User: The target is molybdopterin-guanine dinucleotide biosynthesis protein A from Microlunatus.

Target sequence: MPGTWVVVLAGGASRRFGSDKLAADLDGRTLLDATLSSVPDGLPVVVVGPERPVGRSVDFVREDPPGGGPAAGLVTGLRAALDAGAEQVTTLPGDAPGAGGGTGLLLAALADHDLAVAVGDDGQVFPLQLACTRGGAARFLAAAGDGAGLSPRRLLAPLDPVRVEVGPSALRDVDRPEDLGAVRDQWTA

Starting minibinder: GFTIREERYLVGMELLLEMIRKGHPEEVEQARQLYAVVKKRDVSEEALAAVRELFRQAEEAAR

Structure prediction before any mutation:
Amino acid sequence: MPGTWVVVLAGGASRRFGSDKLAADLDGRTLLDATLSSVPDGLPVVVVGPERPVGRSVDFVREDPPGGGPAAGLVTGLRAALDAGAEQVTTLPGDAPGAGGGTGLLLAALADHDLAVAVGDDGQVFPLQLACTRGGAARFLAAAGDGAGLSPRRLLAPLDPVRVEVGPSALRDVDRPEDLGAVRDQWTA
Amino acid sequence: GFTIREERYLVGMELLLEMIRKGHPEEVEQARQLYAVVKKRDVSEEALAAVRELFRQAEEAAR
């Protein structure tokens, strides 16, 4: 669908992982590259984070200053996508290799809403897995400013996004090296 | 053709089908949920038929 862009947040810290987790090996791919491969083909992608080799065409952008946290990453990615002509945007974290699987439901929710957020079957909100129309993005950006140091969950709450339950494989992230084994088993099946 | 609202339903189903074909058959449950939503909406018969056909392909791909 023309005007649909994907934002992948890849500027996060790797402290608990002990190394650059987005470069961690997942069956011959980096974790970031596995996440990017879960994004539906044909959708243009903005990656918010340092440039690195990836297995598909993407636009890399950085927030200024870097290290402003995930809300600043969302602001930067949304602005870049909108400046590129996006009519709707979905976002996902770069450390969730199945997250592209949630994009269909998130984007379909925009038929009736301007802003959608992924939730698990227990109601837990995943504030980095969003979808928005151009108008919904404008509401988020107005609330967020540059986003530096802000909590995405706290920014989203007053905007009242529709909650969209997505499958657990789309929500699973990698925080520690042992998490790679569970994702590998699921992903290669 | 389709209204913008109808196109968003179709895009959502098309993306789910792509994920199923890429080796994520569990997404068929999300495709079923989307089809159930669309059946309750005021959409054209043409849009409903297109969504139904994409869902049928999603079920086939998930087997």
């Amino acid at each position: 669908m023309p005007g649909t862009w994907v934002v992948v947040l890849a500027g996060g810290a790797s402290r608990r992982f002990g190394s650059d987790k987005l470069a961690a090996d997942l069956d011959g791919r980096t974790l970031l590259d596995a996440t990017l491969s879960s994004v539906p083909d044909g959708l243009p992608v903005v990656v918010v984070g340092p440039e690195r080799p990836v297995g598909r065409s993407v636009d890399f952008v950085r927030e200024d200053p870097p290290g402003g946290g995930p809300a600043a990453g969302l602001v930067t990615g949304l602005r870049a996508a909108l400046d590129a002509g996006a009519e709707q945007v979905t976002t996902l974290p770069g450390d969730a290799p199945g997250a592209g699987g949630g994009t269909g439901l998130l984007l379909a929710a925009l038929a009736d809403h301007d802003l959608a957020v992924a939730v698990g079957d227990d109601g837990q909100v995943f504030p980095l897995q969003l979808a928005c129309t151009r108008g919904g993005a404008a509401r988020f950006l107005a609330a967020a400013g540059d986003g530096a140091g802000l909590s995405p969950r706290r920014l989203l709450a007053p905007l009242d996004p529709v909650r969209v339950e997505v499958g657990p494989s789309a929500l699973r992230d990698v925080d520690r090296p042992e998490d790679l084994g569970a994702v590998r088993d699921q992903w290669t099946a | 053709g389709f209204t913008i609202r109808e196109e968003r339903y179709l895009v959502g189903m098309e993306l789910l089908l792509e994920m199923i074909r890429k080796g994520h058959p569990e997404e068929v449950e999300q495709a079923r949920q989307l089809y159930a939503v669309v059946k309750k909406r005021d959409v054209s018969e043409e849009a409903l038929a297109a969504v139904r056909e994409l869902f049928r392909q999603a079920e086939e791909a998930a087997r």

All structures here, and the direction of every change in binding, are computed predictions that no measurement has confirmed.

What happens in the first trial, with the binder substitutions R to P at position 5 and G to K at position 12?

Model: Both sit in the binder's first helix, with unknown contacts because the starting design cannot be placed reliably on the target. Predicted affinity falls, so the start remains the current lead. The variant's placement is also uncertain. Proline may disturb the helix, but neither substitution is tested alone.

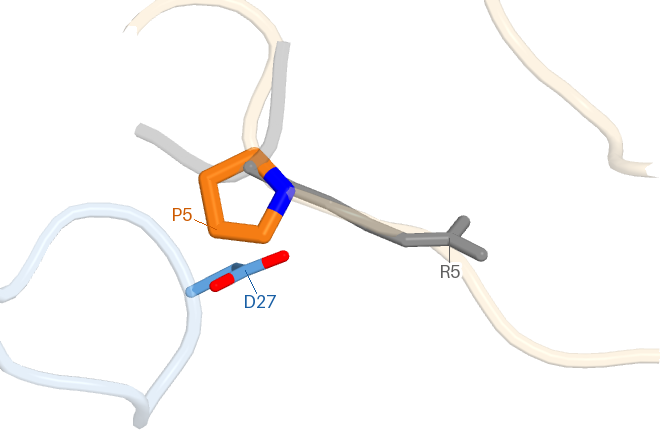
R to P at position 5 near target D27, with the old binder laid onto the new pose; the old side chain is gray, the new one orange and target residues blue. In every panel, a dashed line is a polar contact in that particular model; only those that persist from model to model count as bonds in the text.

User: What about R to A at position 8?

Model: R8, in the first helix, has no assignable partners in the starting design. Predicted affinity is about the same, and the substitution is not kept. With neither version docked convincingly, this says little about the arginine's role.

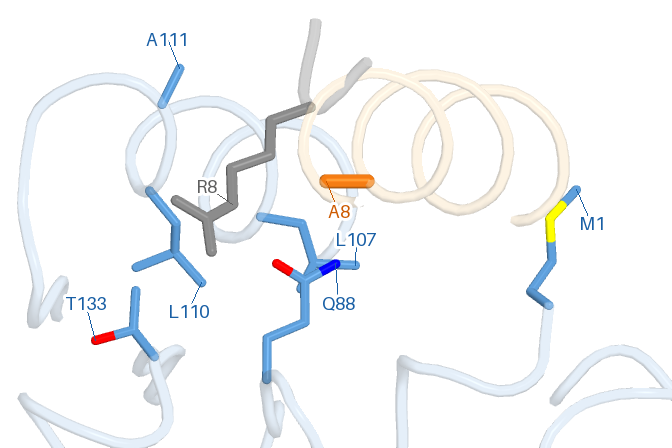
R to A at position 8, with target Q88, L110 and A111.

User: And V to E at position 11?

Model: The contacts of V11, a helical turn further along, are likewise unknown. The substitution is expected to hurt and is dropped. No dependable structure explains why, though a charge would be costly if this position faces a nonpolar surface.

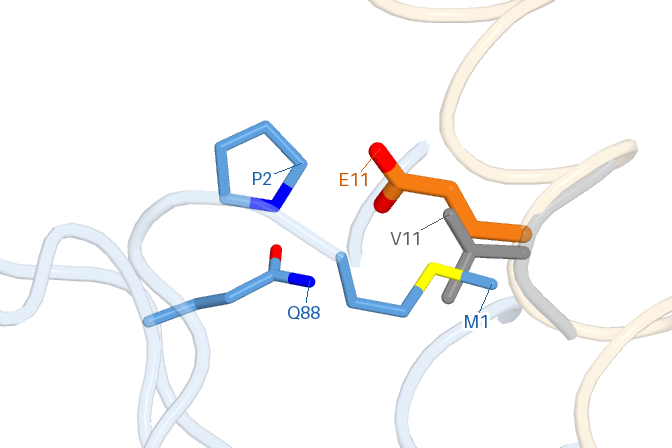
V to E at position 11, with target M1, P2 and Q88.

User: How does E to H at position 18 fare?

Model: E18 lies late in the first helix, its partners unresolved. The calculation shows no real preference, so the current lead stands. Removing the negative charge leaves the binding mode unsettled.

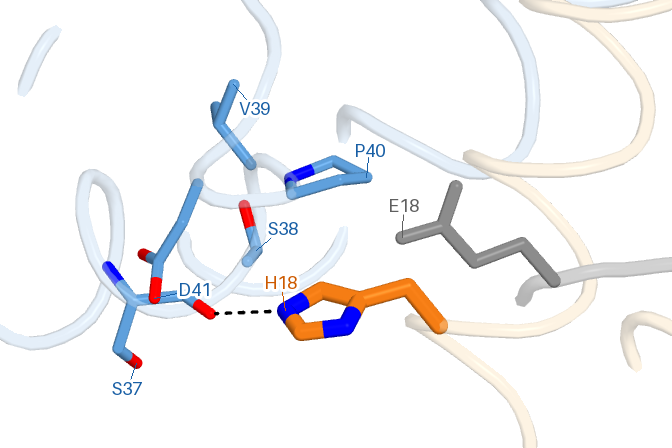
E to H at position 18, with target residues S37 through D41.

User: What does M to Y at position 19 do?

Model: M19, also in the first helix, has no contacts that can be trusted. Predicted affinity rises sharply, and this variant becomes the current lead. The binder now takes a defined position, with Y19 lying against target G100 and G101 and hydrogen bonding to target S169. Glycines leave the backbone exposed, so a flat ring with a polar tip plausibly fits there and anchors the helix.

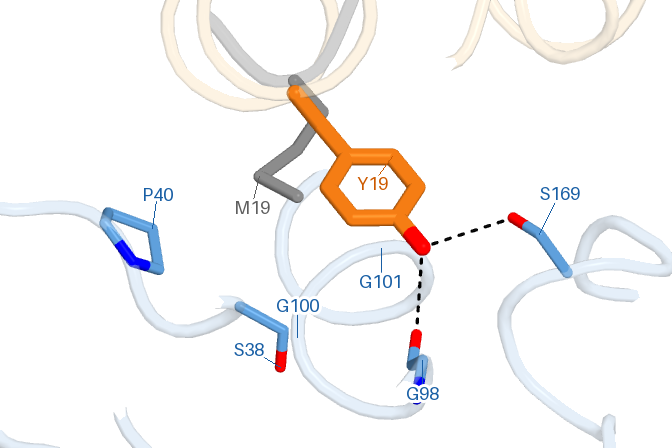
M to Y at position 19, with target G100, G101 and S169.

User: What comes of V to M at position 11?

Model: In the current lead, V11 touches target M1. The substitution is favored by the calculation and carried forward. M11 keeps that contact and reaches target T4 and L107, while binder Y19 picks up target S38. A longer nonpolar side chain probably fills this patch better, which would also fit the earlier loss with glutamate.

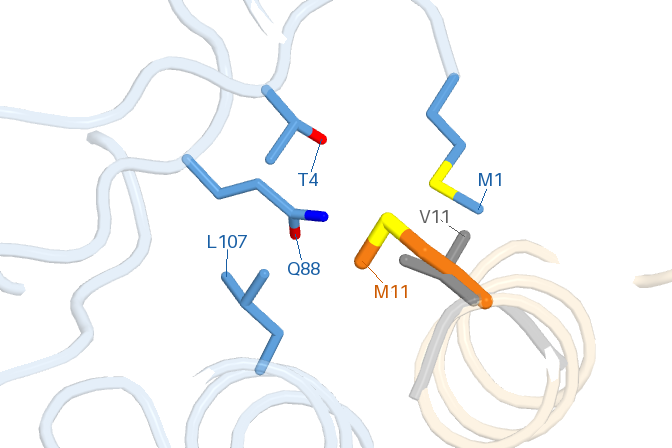
V to M at position 11, with target M1, T4 and L107.

User: And L to K at position 15?

Model: L15, in the first helix, nestles against target P40, L43 and G104. Predicted affinity falls steeply, so leucine stays. The variant no longer has a reliable placement on the target. The likely cause is that lysine brings a charge into a nonpolar patch, with nothing to compensate for the water it must shed.

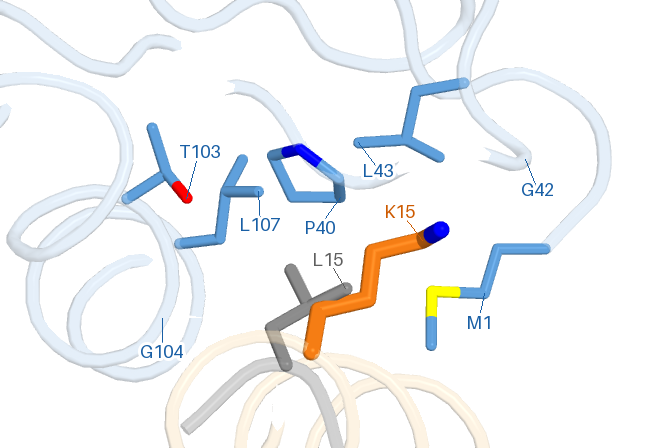
L to K at position 15, with the variant laid onto the earlier design's pose beside target P40, L43 and G104.

User: What about M to F at position 11 together with E to S at position 27?

Model: M11 contacts target M1, T4 and L107, and E27, in the second helix, hydrogen bonds to target S169. The pair is expected to help, and both enter the current lead. F11 rests against target M1, T4 and L43, while S27 has no lasting partner. Binder Q30 also gains contact with target V166, and binder Q33 a hydrogen bond to the backbone of target E165. The ring may suit the nonpolar patch, but the gain cannot be assigned to either substitution alone.

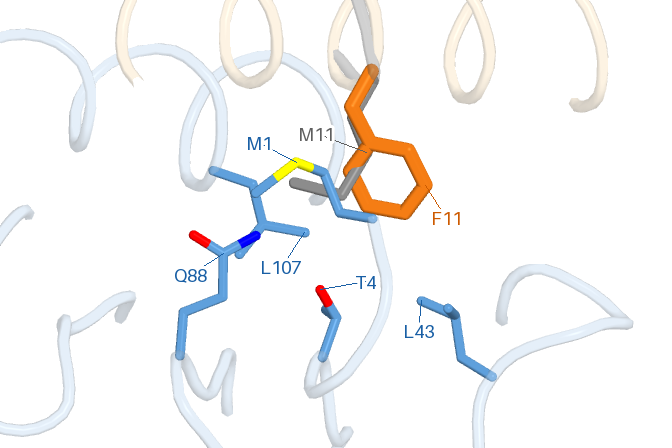
M to F at position 11, with target M1, T4, L43 and L107.

User: How about Y to F at position 9 with L to S at position 34?

Model: Y9, in the first helix, touches target A111 and hydrogen bonds to target D112. L34, in the second, sits against target L105, A108 and W187. The calculation strongly disfavors the pair, and neither is kept. F9 only grazes target A108 and A111, and S34 just brushes target L105. Binder Q30 gains target G167, but binder E7 loses target M1 and binder Q33 loses its hydrogen bond. Removing the tyrosine's hydroxyl, the leucine's nonpolar bulk or both could account for the drop.

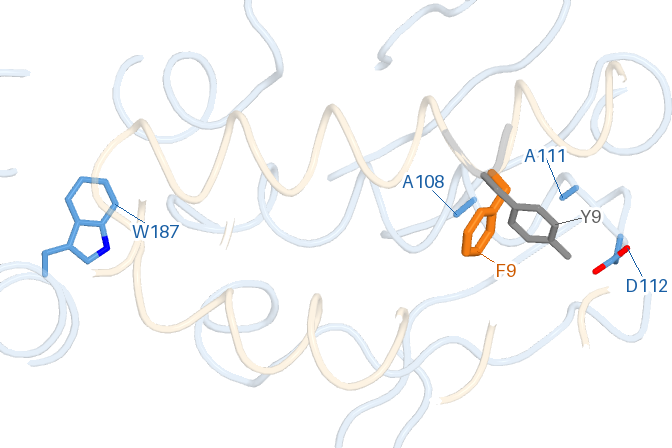
Y to F at position 9, with target A108, A111 and D112.

User: What happens with E to W at position 7 and L to F at position 34?

Model: E7, in the first helix, touches target M1, and L34 meets target L105, A108 and W187. Predicted affinity falls, leaving the current lead unchanged. W7 still touches only target M1, and F34 keeps target L105 and A108 but loses W187. Contacts shift elsewhere too: binder Y19 trades target S38 for G98, and binder Q33 loses its hydrogen bond. The added bulk may nudge the binder out of its fit, though either ring could be responsible.

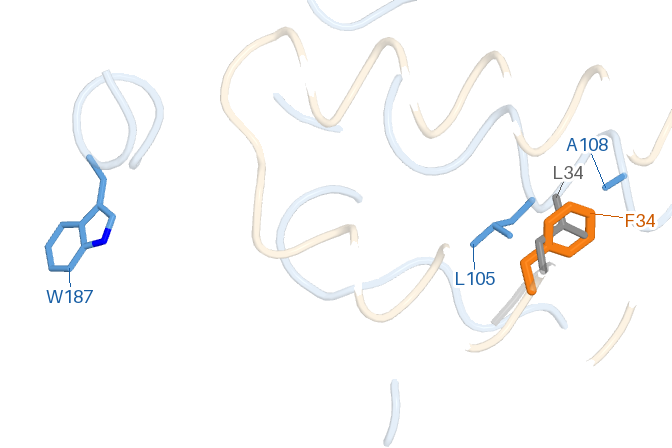
L to F at position 34, with target L105, A108 and W187.

User: And Y to L at position 19 with K to W at position 40?

Model: Y19 covers target S38, G100 and G101, while K40, in the second helix, only skims target A189. The combination is expected to hurt and is set aside. L19 touches target S38 and P40 but leaves the glycines, and W40 finds no stable contact. Among other shifts, binder R8 loses its hydrogen bond to the backbone of target L110, and binder L16 loses target L105. Uncovering the glycines is a plausible cause, given the earlier gain from tyrosine alone, but the tryptophan may contribute.

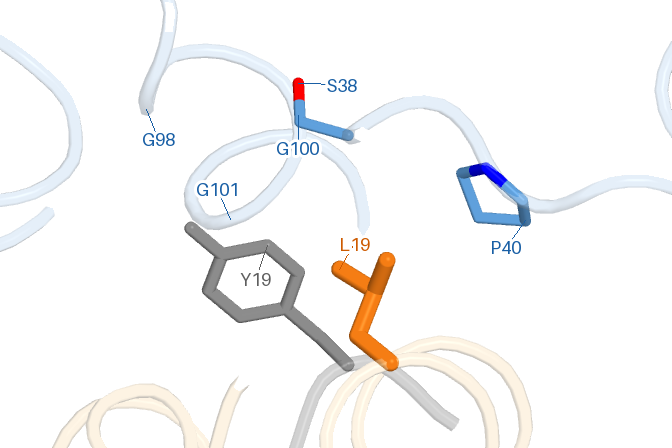
Y to L at position 19, with target S38, P40, G100 and G101.

User: What does G to Y at position 12 do?

Model: G12, midway along the first helix, makes only faint contact with target G104 and A108. Predicted affinity falls a long way, so glycine is retained. Y12 presses on target G104, L107 and A108 and hydrogen bonds to target Q88. Some neighbors gain contacts too, but binder R8 loses its hold on target Q88 and L110. Glycine probably lets the binder and target helices approach closely, whereas a large ring crowds the site and displaces the arginine. New contacts need not mean a better fit.

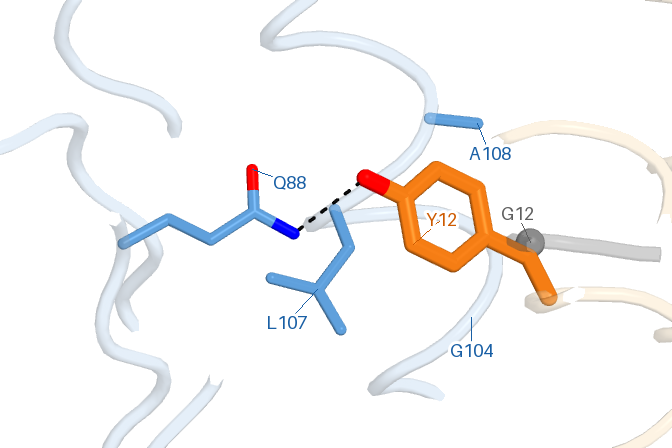
G to Y at position 12, with target Q88, G104, L107 and A108.

User: How does Q to V at position 33 fare?

Model: Q33, in the second helix, hydrogen bonds to the backbone of target E165. Predicted affinity is essentially unchanged, and the current lead keeps glutamine. V33 makes no persistent contact with the target. The lost bond may be worth little because water can satisfy the same groups.

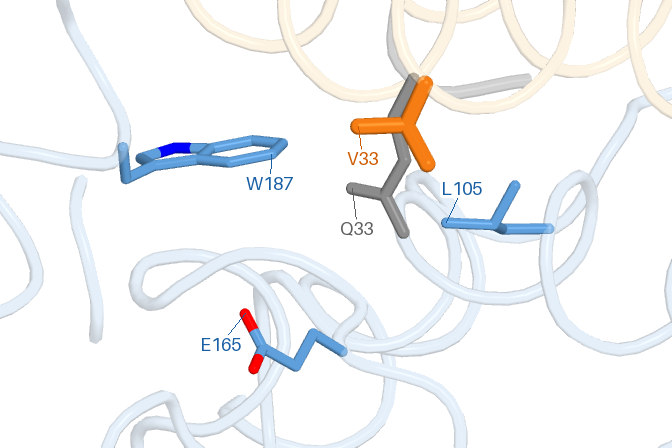
Q to V at position 33, with target L105, E165 and W187.

User: What about E to N at position 18?

Model: E18 leans on target P40 and hydrogen bonds to the backbone of target D41, close to that residue's negative charge. The substitution is expected to be about neutral and is not adopted. N18 has no consistent partner, and binder K22 loses its hydrogen bond to the backbone of target V39. Relief from charge repulsion may offset the lost contacts.

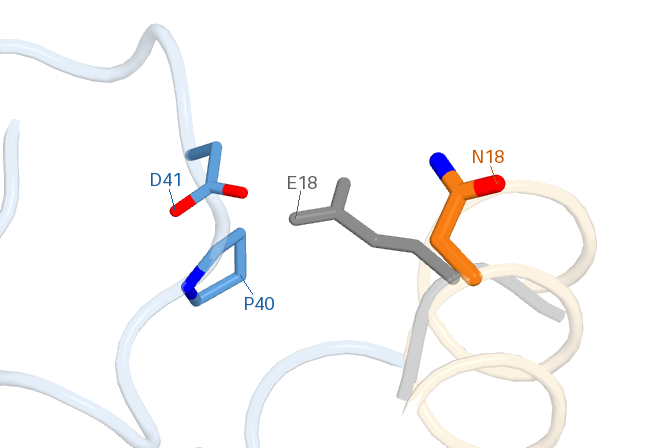
E to N at position 18, with target P40 and D41.

User: And R to M at position 5?

Model: R5 lies against target A111 and forms a salt bridge with target D112. Predicted affinity holds roughly level, so arginine stays. M5 keeps the contact with target A111 without the salt bridge, binder Y9 loses its hydrogen bond to target D112, and binder E7 loses target M1. The contacts do not explain why these losses cost so little.

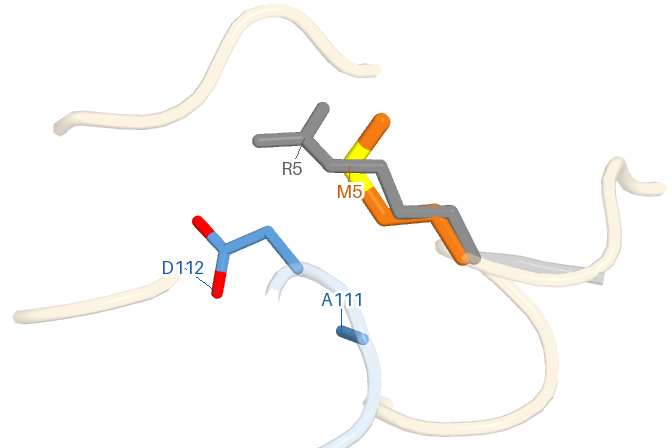
R to M at position 5, with target A111 and D112.

User: Which design is best overall, and what does this target want from a binder?

Model: The best carries M to Y at position 19, V to F at position 11 (by way of methionine) and E to S at position 27. Its predicted affinity is far above the start's, and its interface is modelled with confidence.

Final sequence: GFTIREERYLFGMELLLEYIRKGHPESVEQARQLYAVVKKRDVSEEALAAVRELFRQAEEAAR

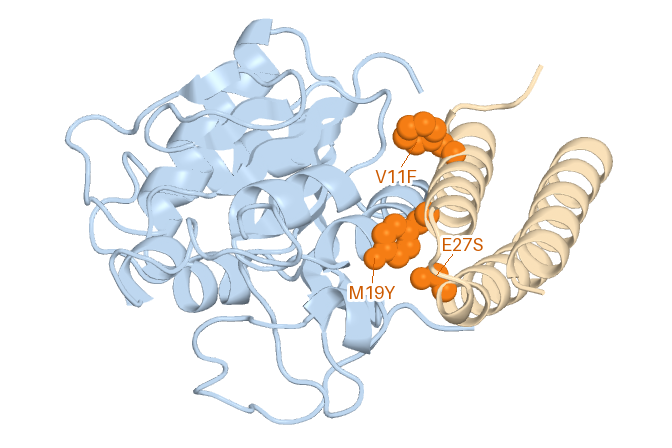
The whole final complex, with the target pale blue, the binder pale orange and side chains that differ from the start as orange spheres.

The predictions favor a first helix with tyrosine at position 19 over target G100 and G101, leucine at 15 against target P40 and G104, and a large nonpolar side chain at 11 beside target M1, T4 and L43. Glycine is favored at 12, apparently leaving room for binder R8 to reach target Q88 and L110. Paired substitutions suggest, less directly, keeping leucine at 34 against target L105, A108 and W187, and tyrosine at 9 beside target D112.

The polar contacts of binder positions 5, 18 and 33 can each be given up at little predicted cost. The calculation disfavors glutamate at 11, lysine at 15 and bulk at 12, and, on the weaker evidence of paired substitutions, serine or phenylalanine at 34.